A helical surface that mixes charged, amide and hydrocarbon side chains poses a problem of compromise: a binder must cover the nonpolar groups without stranding the polar ones away from water. Here the surface belongs to a UrcA family protein from a Xanthomonadales bacterium, and the binder is a nanobody of 125 residues. Structures and effects on binding alike are computed, and none is measured.

Target sequence: MTSFRKLAACALLVPVLAMDASAQPLDPDPVVLPLEARTCNLPNAPMRVPPDADFDLLAKAKPGIAEFQQDMLAYRACLDTAGKSDSLSDGNRVALTQAYNYSVEMEERIAEQFNIAVRNYKARQEEAQD

Starting nanobody: QVQLVESGGGLVQAGGSLRLACIASGRTSSIATMAWFRQAPGKEREFVAAITLLSGRTYYGESVKGRFTISRDNAKNTVYLQMNRLKPEDTAVYFCAASETPLILIDEPDDYDFWGQGTQVTVSS

Predicted structure:
């Protein structure tokens, strides 16, 4: 949970204080989002869904994952807007691409965990009926 | 606005092979998942296979696992379904589907945003 918030704050975004204090290098730093994307907020991961989740847990988790997915669409739209700047350094373009791909991979992993849990639940239900 | 067009259907003898293709056009950059479903006469639409955009994760319906392979050619905005060891029960209209999100219910047709017109596959005994 907290690691995603740290990653969202970490890309090539130069901290406001650092930019005020000096002409900090425009190095490709993957820890901080670029300034153009500093308002883009990576959503927190939803509740964890274990592979043996029962129906009640699956039903409880589903709305939270749906909300997370809507927030990820908004996050990626924010990154796309930041990417339209003609003044982006090569390092900041790489950082935006990495942030975008990270968000997609995170969402794919969470969706896969839910799909696995649903398939396992259905398999247990079918075995119980036999 | 995404359009999906299927091709590659036809008549084949049991034990044979076919390769279906689904070409996406329009705003294809928004697509996160593509899938194949099929519908035999008088039956509900059945999940066949799906593939995710970025990581290439694949999912298969139990009735086709080990016989069918889904793949994507990103340069052509095309998804393929290689169907081997075909059986008469594989006879159906095969539909391509797409979603703008990585789906949490990969086998639920109601969660897919875009659909093709379908291509007929007929497997003779």
């Amino acid at each position: 949970m907290t690691s995603f918030r740290k990653l969202a704050a970490c890309a090539l975004l130069v901290p406001v204080l650092a930019m005020d204090a000096s002409a900090q290098p425009l190095d490709p730093d993957p820890v901080v989002l670029p300034l153009e994307a500093r308002t883009c907020n990576l959503p927190n991961a939803p509740m964890r869904v274990p592979p043996d989740a029962d129906f009640d847990l699956l039903a409880k988790a589903k709305p939270g994952i749906a909300e997370f997915q809507q927030d990820m669409l908004a996050y990626r739209a924010c990154l796309d807007t930041a990417g339209k700047s003609d003044s982006l350094s090569d390092g900041n373009r790489v950082a935006l691409t990495q942030a975008y791909n990270y968000s997609v991979e995170m969402e794919e992993r969470i969706a896969e965990q839910f799909n696995i849990a649903v398939r396992n639940y259905k398999a247990r239900q079918e075995e119980a009926q036999d | 606005q995404v359009q999906l067009v299927e091709s590659g259907g036809g008549l084949v003898q049991a034990g044979g092979s076919l390769r279906l293709a689904c070409i996406a056009s329009g705003r294809t950059s928004s697509i996160a998942t593509m899938a194949w479903f099929r519908q035999a006469p008088g039956k509900e639409r059945e999940f066949v296979a799906a593939i995710t955009l970025l990581s290439g994760r694949t999912y298969y319906g139990e009735s086709v696992k080990g016989r069918f392979t889904i793949s994507r050619d990103n340069a052509k905005n095309t998804v393929y379904l290689q169907m081997n060891r075909l059986k008469p029960e594989d006879t159906a209209v095969y539909f391509c589907a797409a979603s703008e999100t990585p789906l949490i219910l990969i086998d639920e047709p109601d969660d897919y945003d875009f659909w093709g017109q379908g291509t007929q596959v007929t497997v003779s005994s």

Numbering runs sequentially along each chain and follows no antibody scheme. Target residues are always marked as such; all others belong to the nanobody. At the outset its CDR2 loop lies against the stretch from target Asn101 to Glu112, while CDR3 reaches from target Lys62 and Gln69 across to Lys122. Each candidate is built from, and compared with, the best design so far, called the reference.

Consider first serine in place of Leu54, threonine in place of Tyr59, valine in place of Pro102 and glutamate in place of Ile106. Together they are predicted to hurt binding severely. The original residues pack against target Val104, Glu112, Glu107 and Asn115, respectively. The candidate has no reliable modelled placement, so lost packing in both loops is only a plausible explanation.

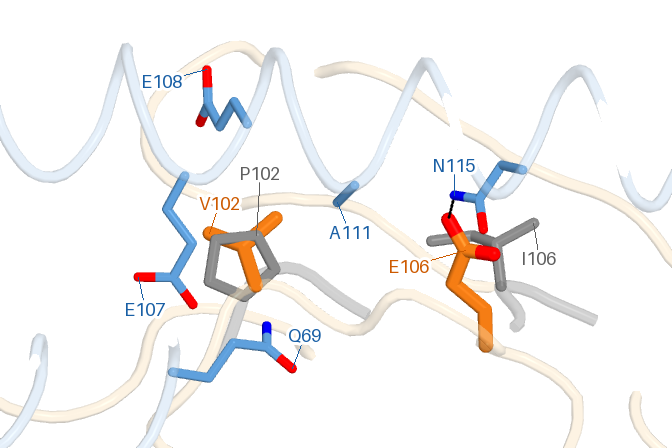
Valine in place of Pro102 and glutamate in place of Ile106 near target Gln69, Glu107, Glu108 and Asn115, with old side chains gray, new ones orange and target residues blue. Each close-up shows one of several predicted models, with close polar atoms joined by dashes; the text counts only contacts that most of the models share.

Against the reference, a candidate with phenylalanine in place of both Leu53 and Leu54, threonine in place of Ser55 and isoleucine in place of Leu105 likely loses on binding by a wide margin. In the reference, Ser55 hydrogen-bonds to target Glu108, and Leu105 rests on target Phe114 and Val118. Added bulk may crowd CDR2, but no dependable complex emerges to test that idea.

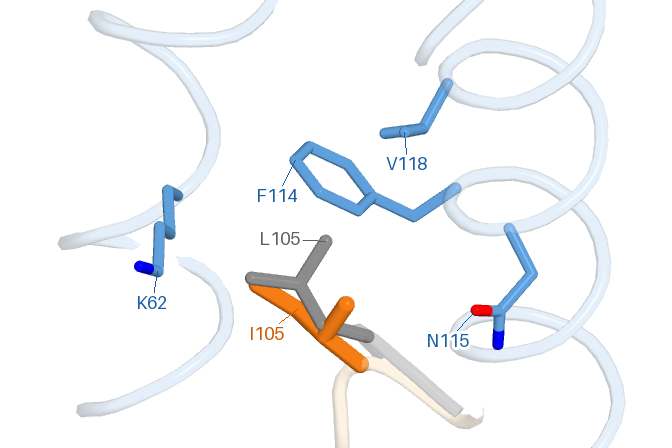
Isoleucine in place of Leu105, laid onto the reference pose beside target Phe114 and Val118.

With arginine in place of Ser55 and phenylalanine in place of Leu103, predicted affinity falls steeply. Arginine might seem a natural partner for target Glu108, but it is much longer than the serine that bonds there. Leu103 holds target Asn115 through its backbone, which phenylalanine could also do in principle. The candidate's position is too uncertain to show what goes wrong.

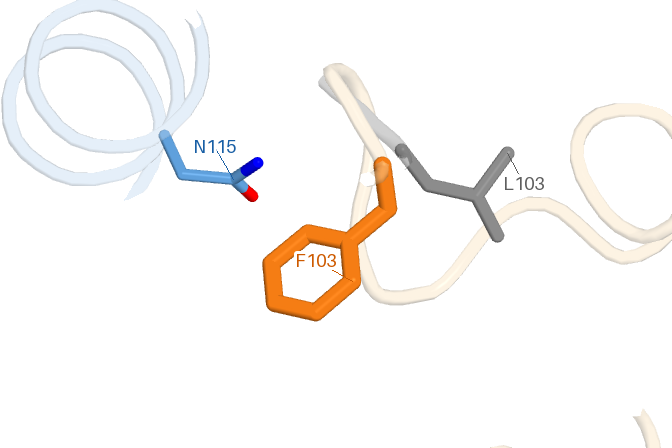
Phenylalanine in place of Leu103, with target Asn115.

With tryptophan in place of Leu53, arginine in place of Glu100, tyrosine in place of Pro102 and valine in place of Ile104, the modelled interface binds worse. Tyr102 adds contacts with target Val104 and Glu107, while the residues at 53 and 100 scarcely engage. However, Ile104 packs among target Lys62, Ile65, Ala111 and Phe114, and of these the smaller valine keeps only Phe114. The nanobody shifts and Tyr59 leaves target Glu112, losses that may outweigh the gains.

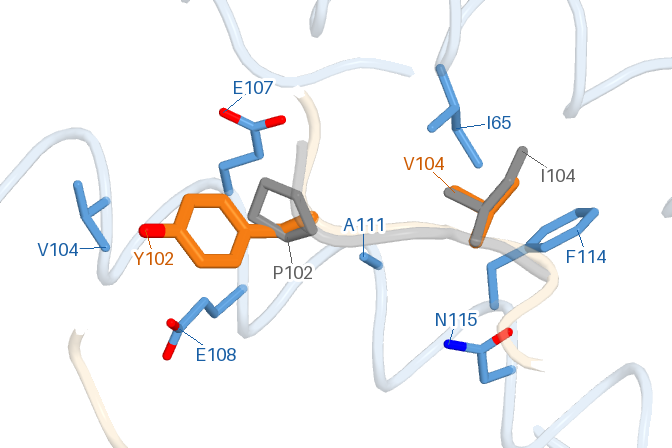
Tyrosine in place of Pro102 and valine in place of Ile104, with target Val104, Glu107, Glu108 and Phe114.

If isoleucine in place of Leu54 and serine in place of Arg57 are engineered in, the target is expected to find a much looser partner. Arg57 lies near the like charge of target Arg109 but also forms a salt bridge with target Glu112. Serine removes the attraction along with the repulsion, while isoleucine changes the shape offered to target Asn101 and Val104. No credible pose results, and either replacement could be responsible.

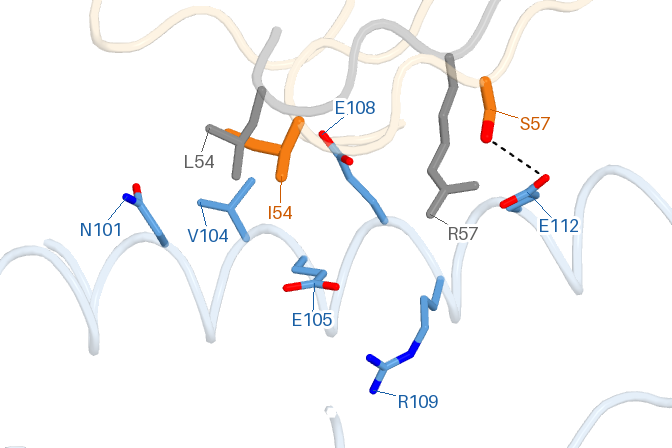
Isoleucine in place of Leu54 and serine in place of Arg57, with target Val104, Arg109 and Glu112.

Now take lysine in place of Arg57, tyrosine in place of Pro102, glycine in place of Leu103 and arginine in place of Ile104. The set is predicted to hurt binding. Lysine keeps the bridge to target Glu112, and tyrosine again spreads its contacts. But Arg104 gives up isoleucine's packing for a backbone hydrogen bond, and as the nanobody moves, Gly103 and Ile106 lose their bonds to target Asn115. A charged residue and a flexible glycine probably suit this part of CDR3 poorly.

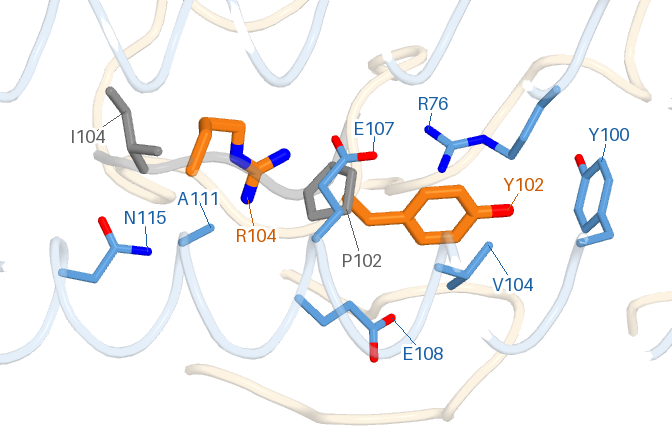
Tyrosine in place of Pro102 and arginine in place of Ile104, with target Arg76, Glu107, Ala111 and Asn115.

Against the reference, the combination of phenylalanine in place of Leu54, tryptophan in place of Tyr59, proline in place of Thr101 and tyrosine in place of Leu103 likely loses heavily. Thr101 only grazes target Gln69, but proline would restrict the loop just ahead of the backbone bonds to target Gln69 and Asn115. With no trustworthy complex to inspect, the individual replacements cannot be judged.

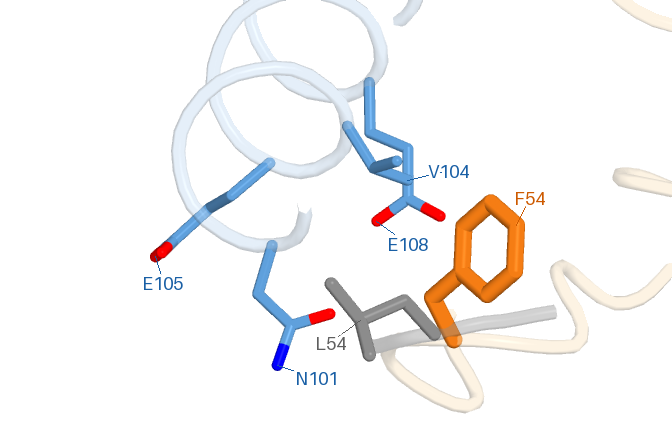
Phenylalanine in place of Leu54, laid onto the reference pose near target Asn101 and Val104.

With lysine in place of Arg57 and tryptophan in place of Tyr59, predicted affinity rises. Lysine packs on target Glu112 and retains the salt bridge, without the close approach to target Arg109. Where tyrosine packs only on target Glu112, the larger indole also reaches target Asn115, Ile116 and Arg119. Less repulsion and broader packing could both contribute. This candidate becomes the reference, although each of its replacements has appeared in a losing set: a group's result is no verdict on its members.

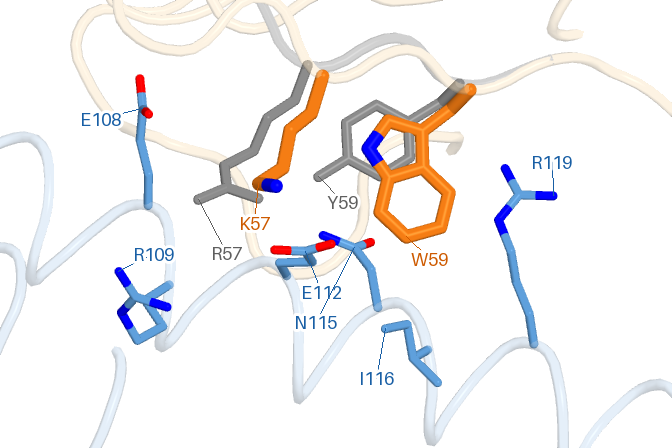
Lysine in place of Arg57 and tryptophan in place of Tyr59, with target Arg109, Glu112, Asn115, Ile116 and Arg119.

With glutamate in place of Asp107, the modelled interface binds about as well as before. The longer acid moves its salt bridge from target Lys122 to target Arg119, and Leu105 gains a backbone bond to target Asn115. Exchanging one basic partner for another seems to be an even trade, and the reference stands.

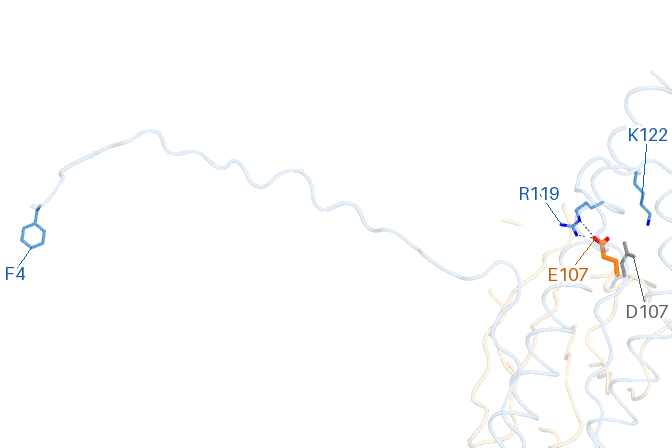
Glutamate in place of Asp107, with target Arg119 and Lys122.

If the nanobody receives lysine in place of Glu100, leucine in place of Pro102 and glutamate in place of both Asp107 and Asp111, the target is expected to find it a tighter partner. Leu102 preserves proline's backbone bond to target Gln69 and its packing on target Glu107 and Glu108. The nanobody's own Glu107 bridges to target Arg119, while Lys100 and Glu111 make no lasting contact. Elsewhere, Thr52 gains a hydrogen bond to target Glu108, and framework Glu62 a bridge to target Arg119. The benefit may therefore be indirect, and no single replacement can claim it. All four enter the reference.

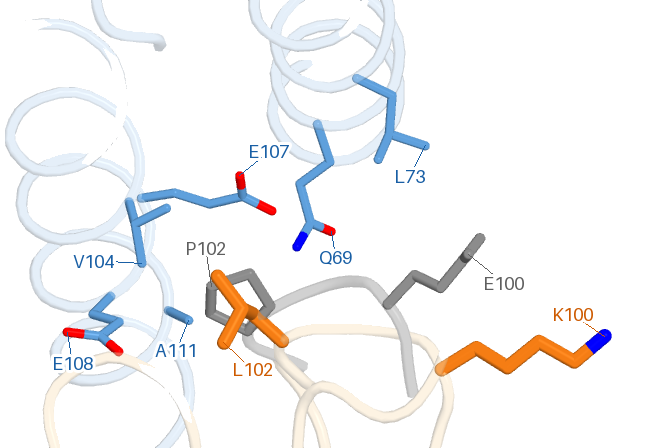
Leucine in place of Pro102 and lysine in place of Glu100, with target Gln69, Leu73, Glu107 and Glu108.

Turn to tryptophan in place of Leu54 and asparagine in place of Ile104. The pair is predicted to hurt binding greatly. Tryptophan still packs on target Val104. Asparagine loses target Lys62 but stays against target Ile65, Ala111 and Phe114, and hydrogen-bonds to target Gln69. That bond may not repay the cost of taking an amide out of water into nonpolar surroundings, though the bulky tryptophan could share the blame.

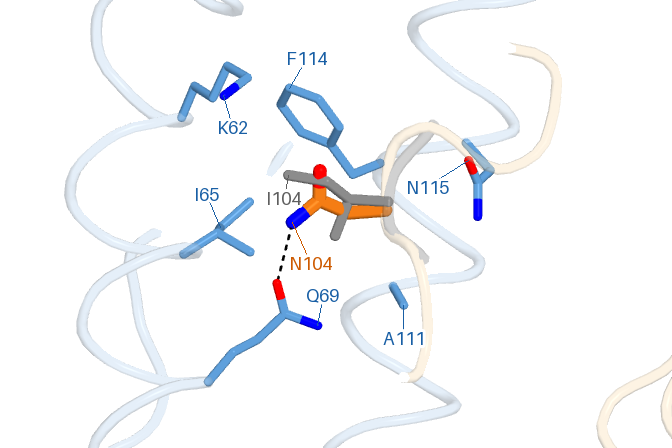
Asparagine in place of Ile104, with target Ile65, Gln69, Ala111 and Phe114.

Against the reference, glutamine in place of Ser55 likely ties on binding. The hydrogen bond to target Glu108 gives way to packing on the same residue, so the serine hydroxyl appears dispensable here. Serine is retained.

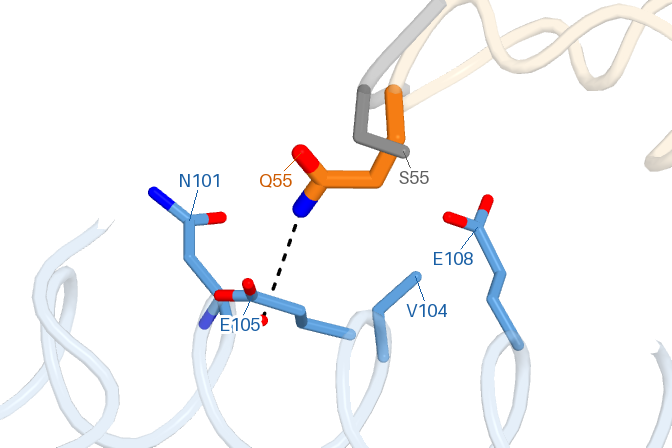
Glutamine in place of Ser55, with target Glu105 and Glu108.

With leucine in place of Ile104 and threonine in place of Leu105, predicted affinity falls. Leucine keeps target Ile65, Ala111 and Phe114 but trades target Lys62 for Gln69 and adds a backbone bond to target Asn115. Threonine preserves both the backbone bond to target Asn115 and the packing on target Val118. Such modest changes do not clearly explain the loss; a less exact fit or a reduced nonpolar surface may be involved.

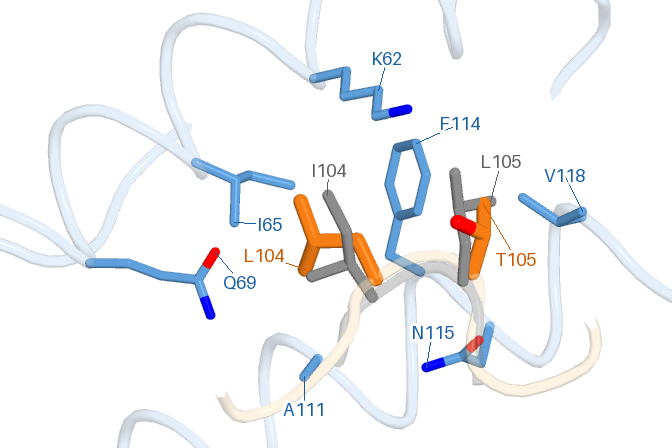
Leucine in place of Ile104 and threonine in place of Leu105, with target Lys62, Ile65, Phe114 and Val118.

With glutamine in place of both Leu102 and Ile106, the modelled interface binds far worse. Position 102 loses its backbone bond to target Gln69, and position 106 now only brushes target Asn115. The nanobody settles differently, and although other CDR3 residues pick up contacts, Trp59 comes away from target Asn115, Ile116 and Arg119. The nonpolar side chains may help hold the loop where its backbone can bond.

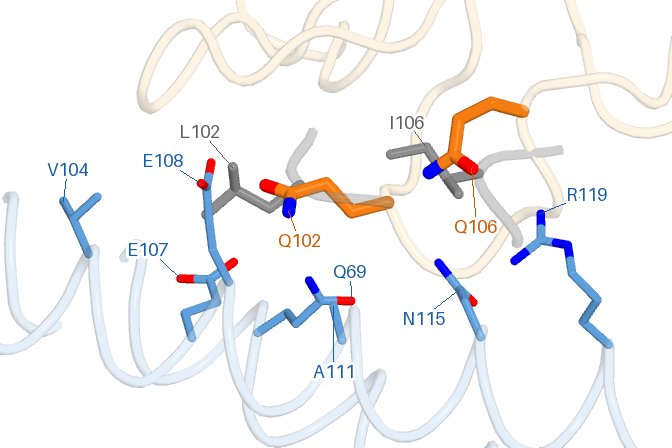
Glutamine in place of Leu102 and Ile106, with target Gln69, Glu108, Asn115 and Arg119.

If phenylalanine in place of Leu54, aspartate in place of Leu102, valine in place of Leu103 and leucine in place of Glu107 are introduced, the target is expected to find a far looser partner. Aspartate would bring negative charge up to target Glu107 and Glu108, and Leu107 cannot form the bridge to target Arg119. Both are reasonable suspects, but the complex cannot be placed with any assurance.

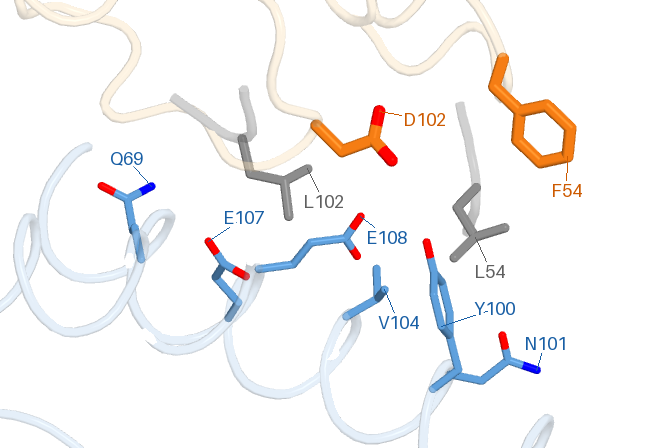
Aspartate in place of Leu102 and phenylalanine in place of Leu54, with target Asn101, Val104, Glu107 and Glu108.

Consider histidine in place of Leu54. It is predicted to help binding. Leucine packs on target Tyr100 and Val104; histidine keeps Val104 and both packs on and hydrogen-bonds to target Asn101. Ser55 also gains a backbone bond to target Glu108. A compact ring with polar nitrogens appears to suit a spot where an amide adjoins a hydrocarbon. Because this replacement is made alone, the gain is its own, and it joins the reference.

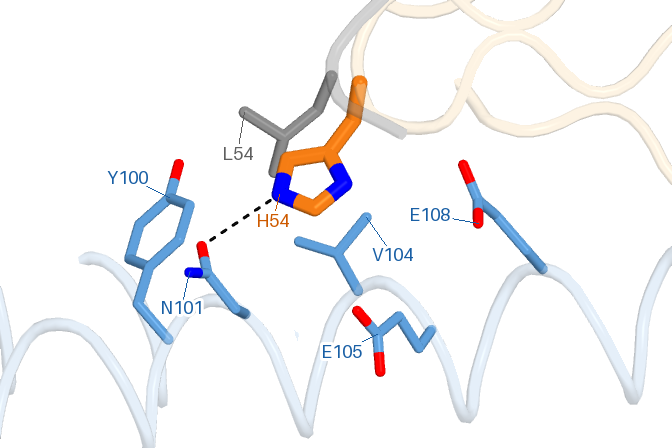
Histidine in place of Leu54, with target Tyr100, Asn101 and Val104.

Against the reference, a candidate with leucine in place of His54, tyrosine in place of Trp59, arginine in place of Lys100 and aspartate in place of Glu107 likely loses on binding. The hydrogen bond to target Asn101 disappears, tyrosine falls short of target Ile116 and Arg119, and Glu62 loses its bridge. Arg100 stays unengaged. Asp107 bridges to both target Arg119 and Lys122, but this apparently does not compensate.

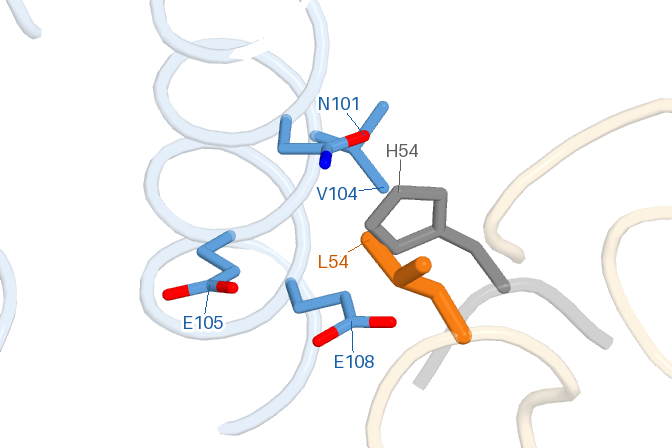
Leucine in place of His54, with target Asn101 and Val104.

The best design is thus the reference completed by His54, which also carries Lys57, Trp59, Lys100, Leu102, Glu107 and Glu111. Its interface is modelled with confidence, and it is predicted to bind far better than the starting nanobody.

Final nanobody: QVQLVESGGGLVQAGGSLRLACIASGRTSSIATMAWFRQAPGKEREFVAAITLHSGKTWYGESVKGRFTISRDNAKNTVYLQMNRLKPEDTAVYFCAASKTLLILIEEPDEYDFWGQGTQVTVSS

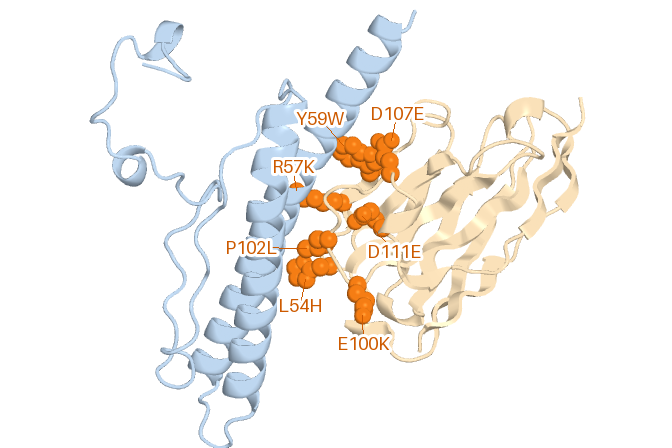
The whole final complex, with the target pale blue, the nanobody pale orange and side chains that differ from the start as orange spheres.

For this target, the predictions favor a nonpolar CDR3 run from 102 to 106, with its backbone bonded to target Gln69 and Asn115. Within that run they favor leucine at 102, 103 and 105, and isoleucine at 106 and at 104, where it packs among target Lys62, Ile65, Ala111 and Phe114. In CDR2 they favor histidine at 54 for target Asn101 and Val104, neutral polar residues at 52 and 55 for target Glu108, lysine at 57 for target Glu112, and tryptophan at 59 to cover target Ile116 and Arg119. Acids at nanobody positions 62, 107 and 108 complement target Arg119 and Lys122, with either aspartate or glutamate serving at 107.

The predictions disfavor polar or charged side chains in the CDR3 run, any of the tested departures from Ile104, phenylalanine or tryptophan at 54, and loss of the positive charge at 57. These warnings all come from combined replacements, so they are less firmly established than the predicted preference for histidine at 54.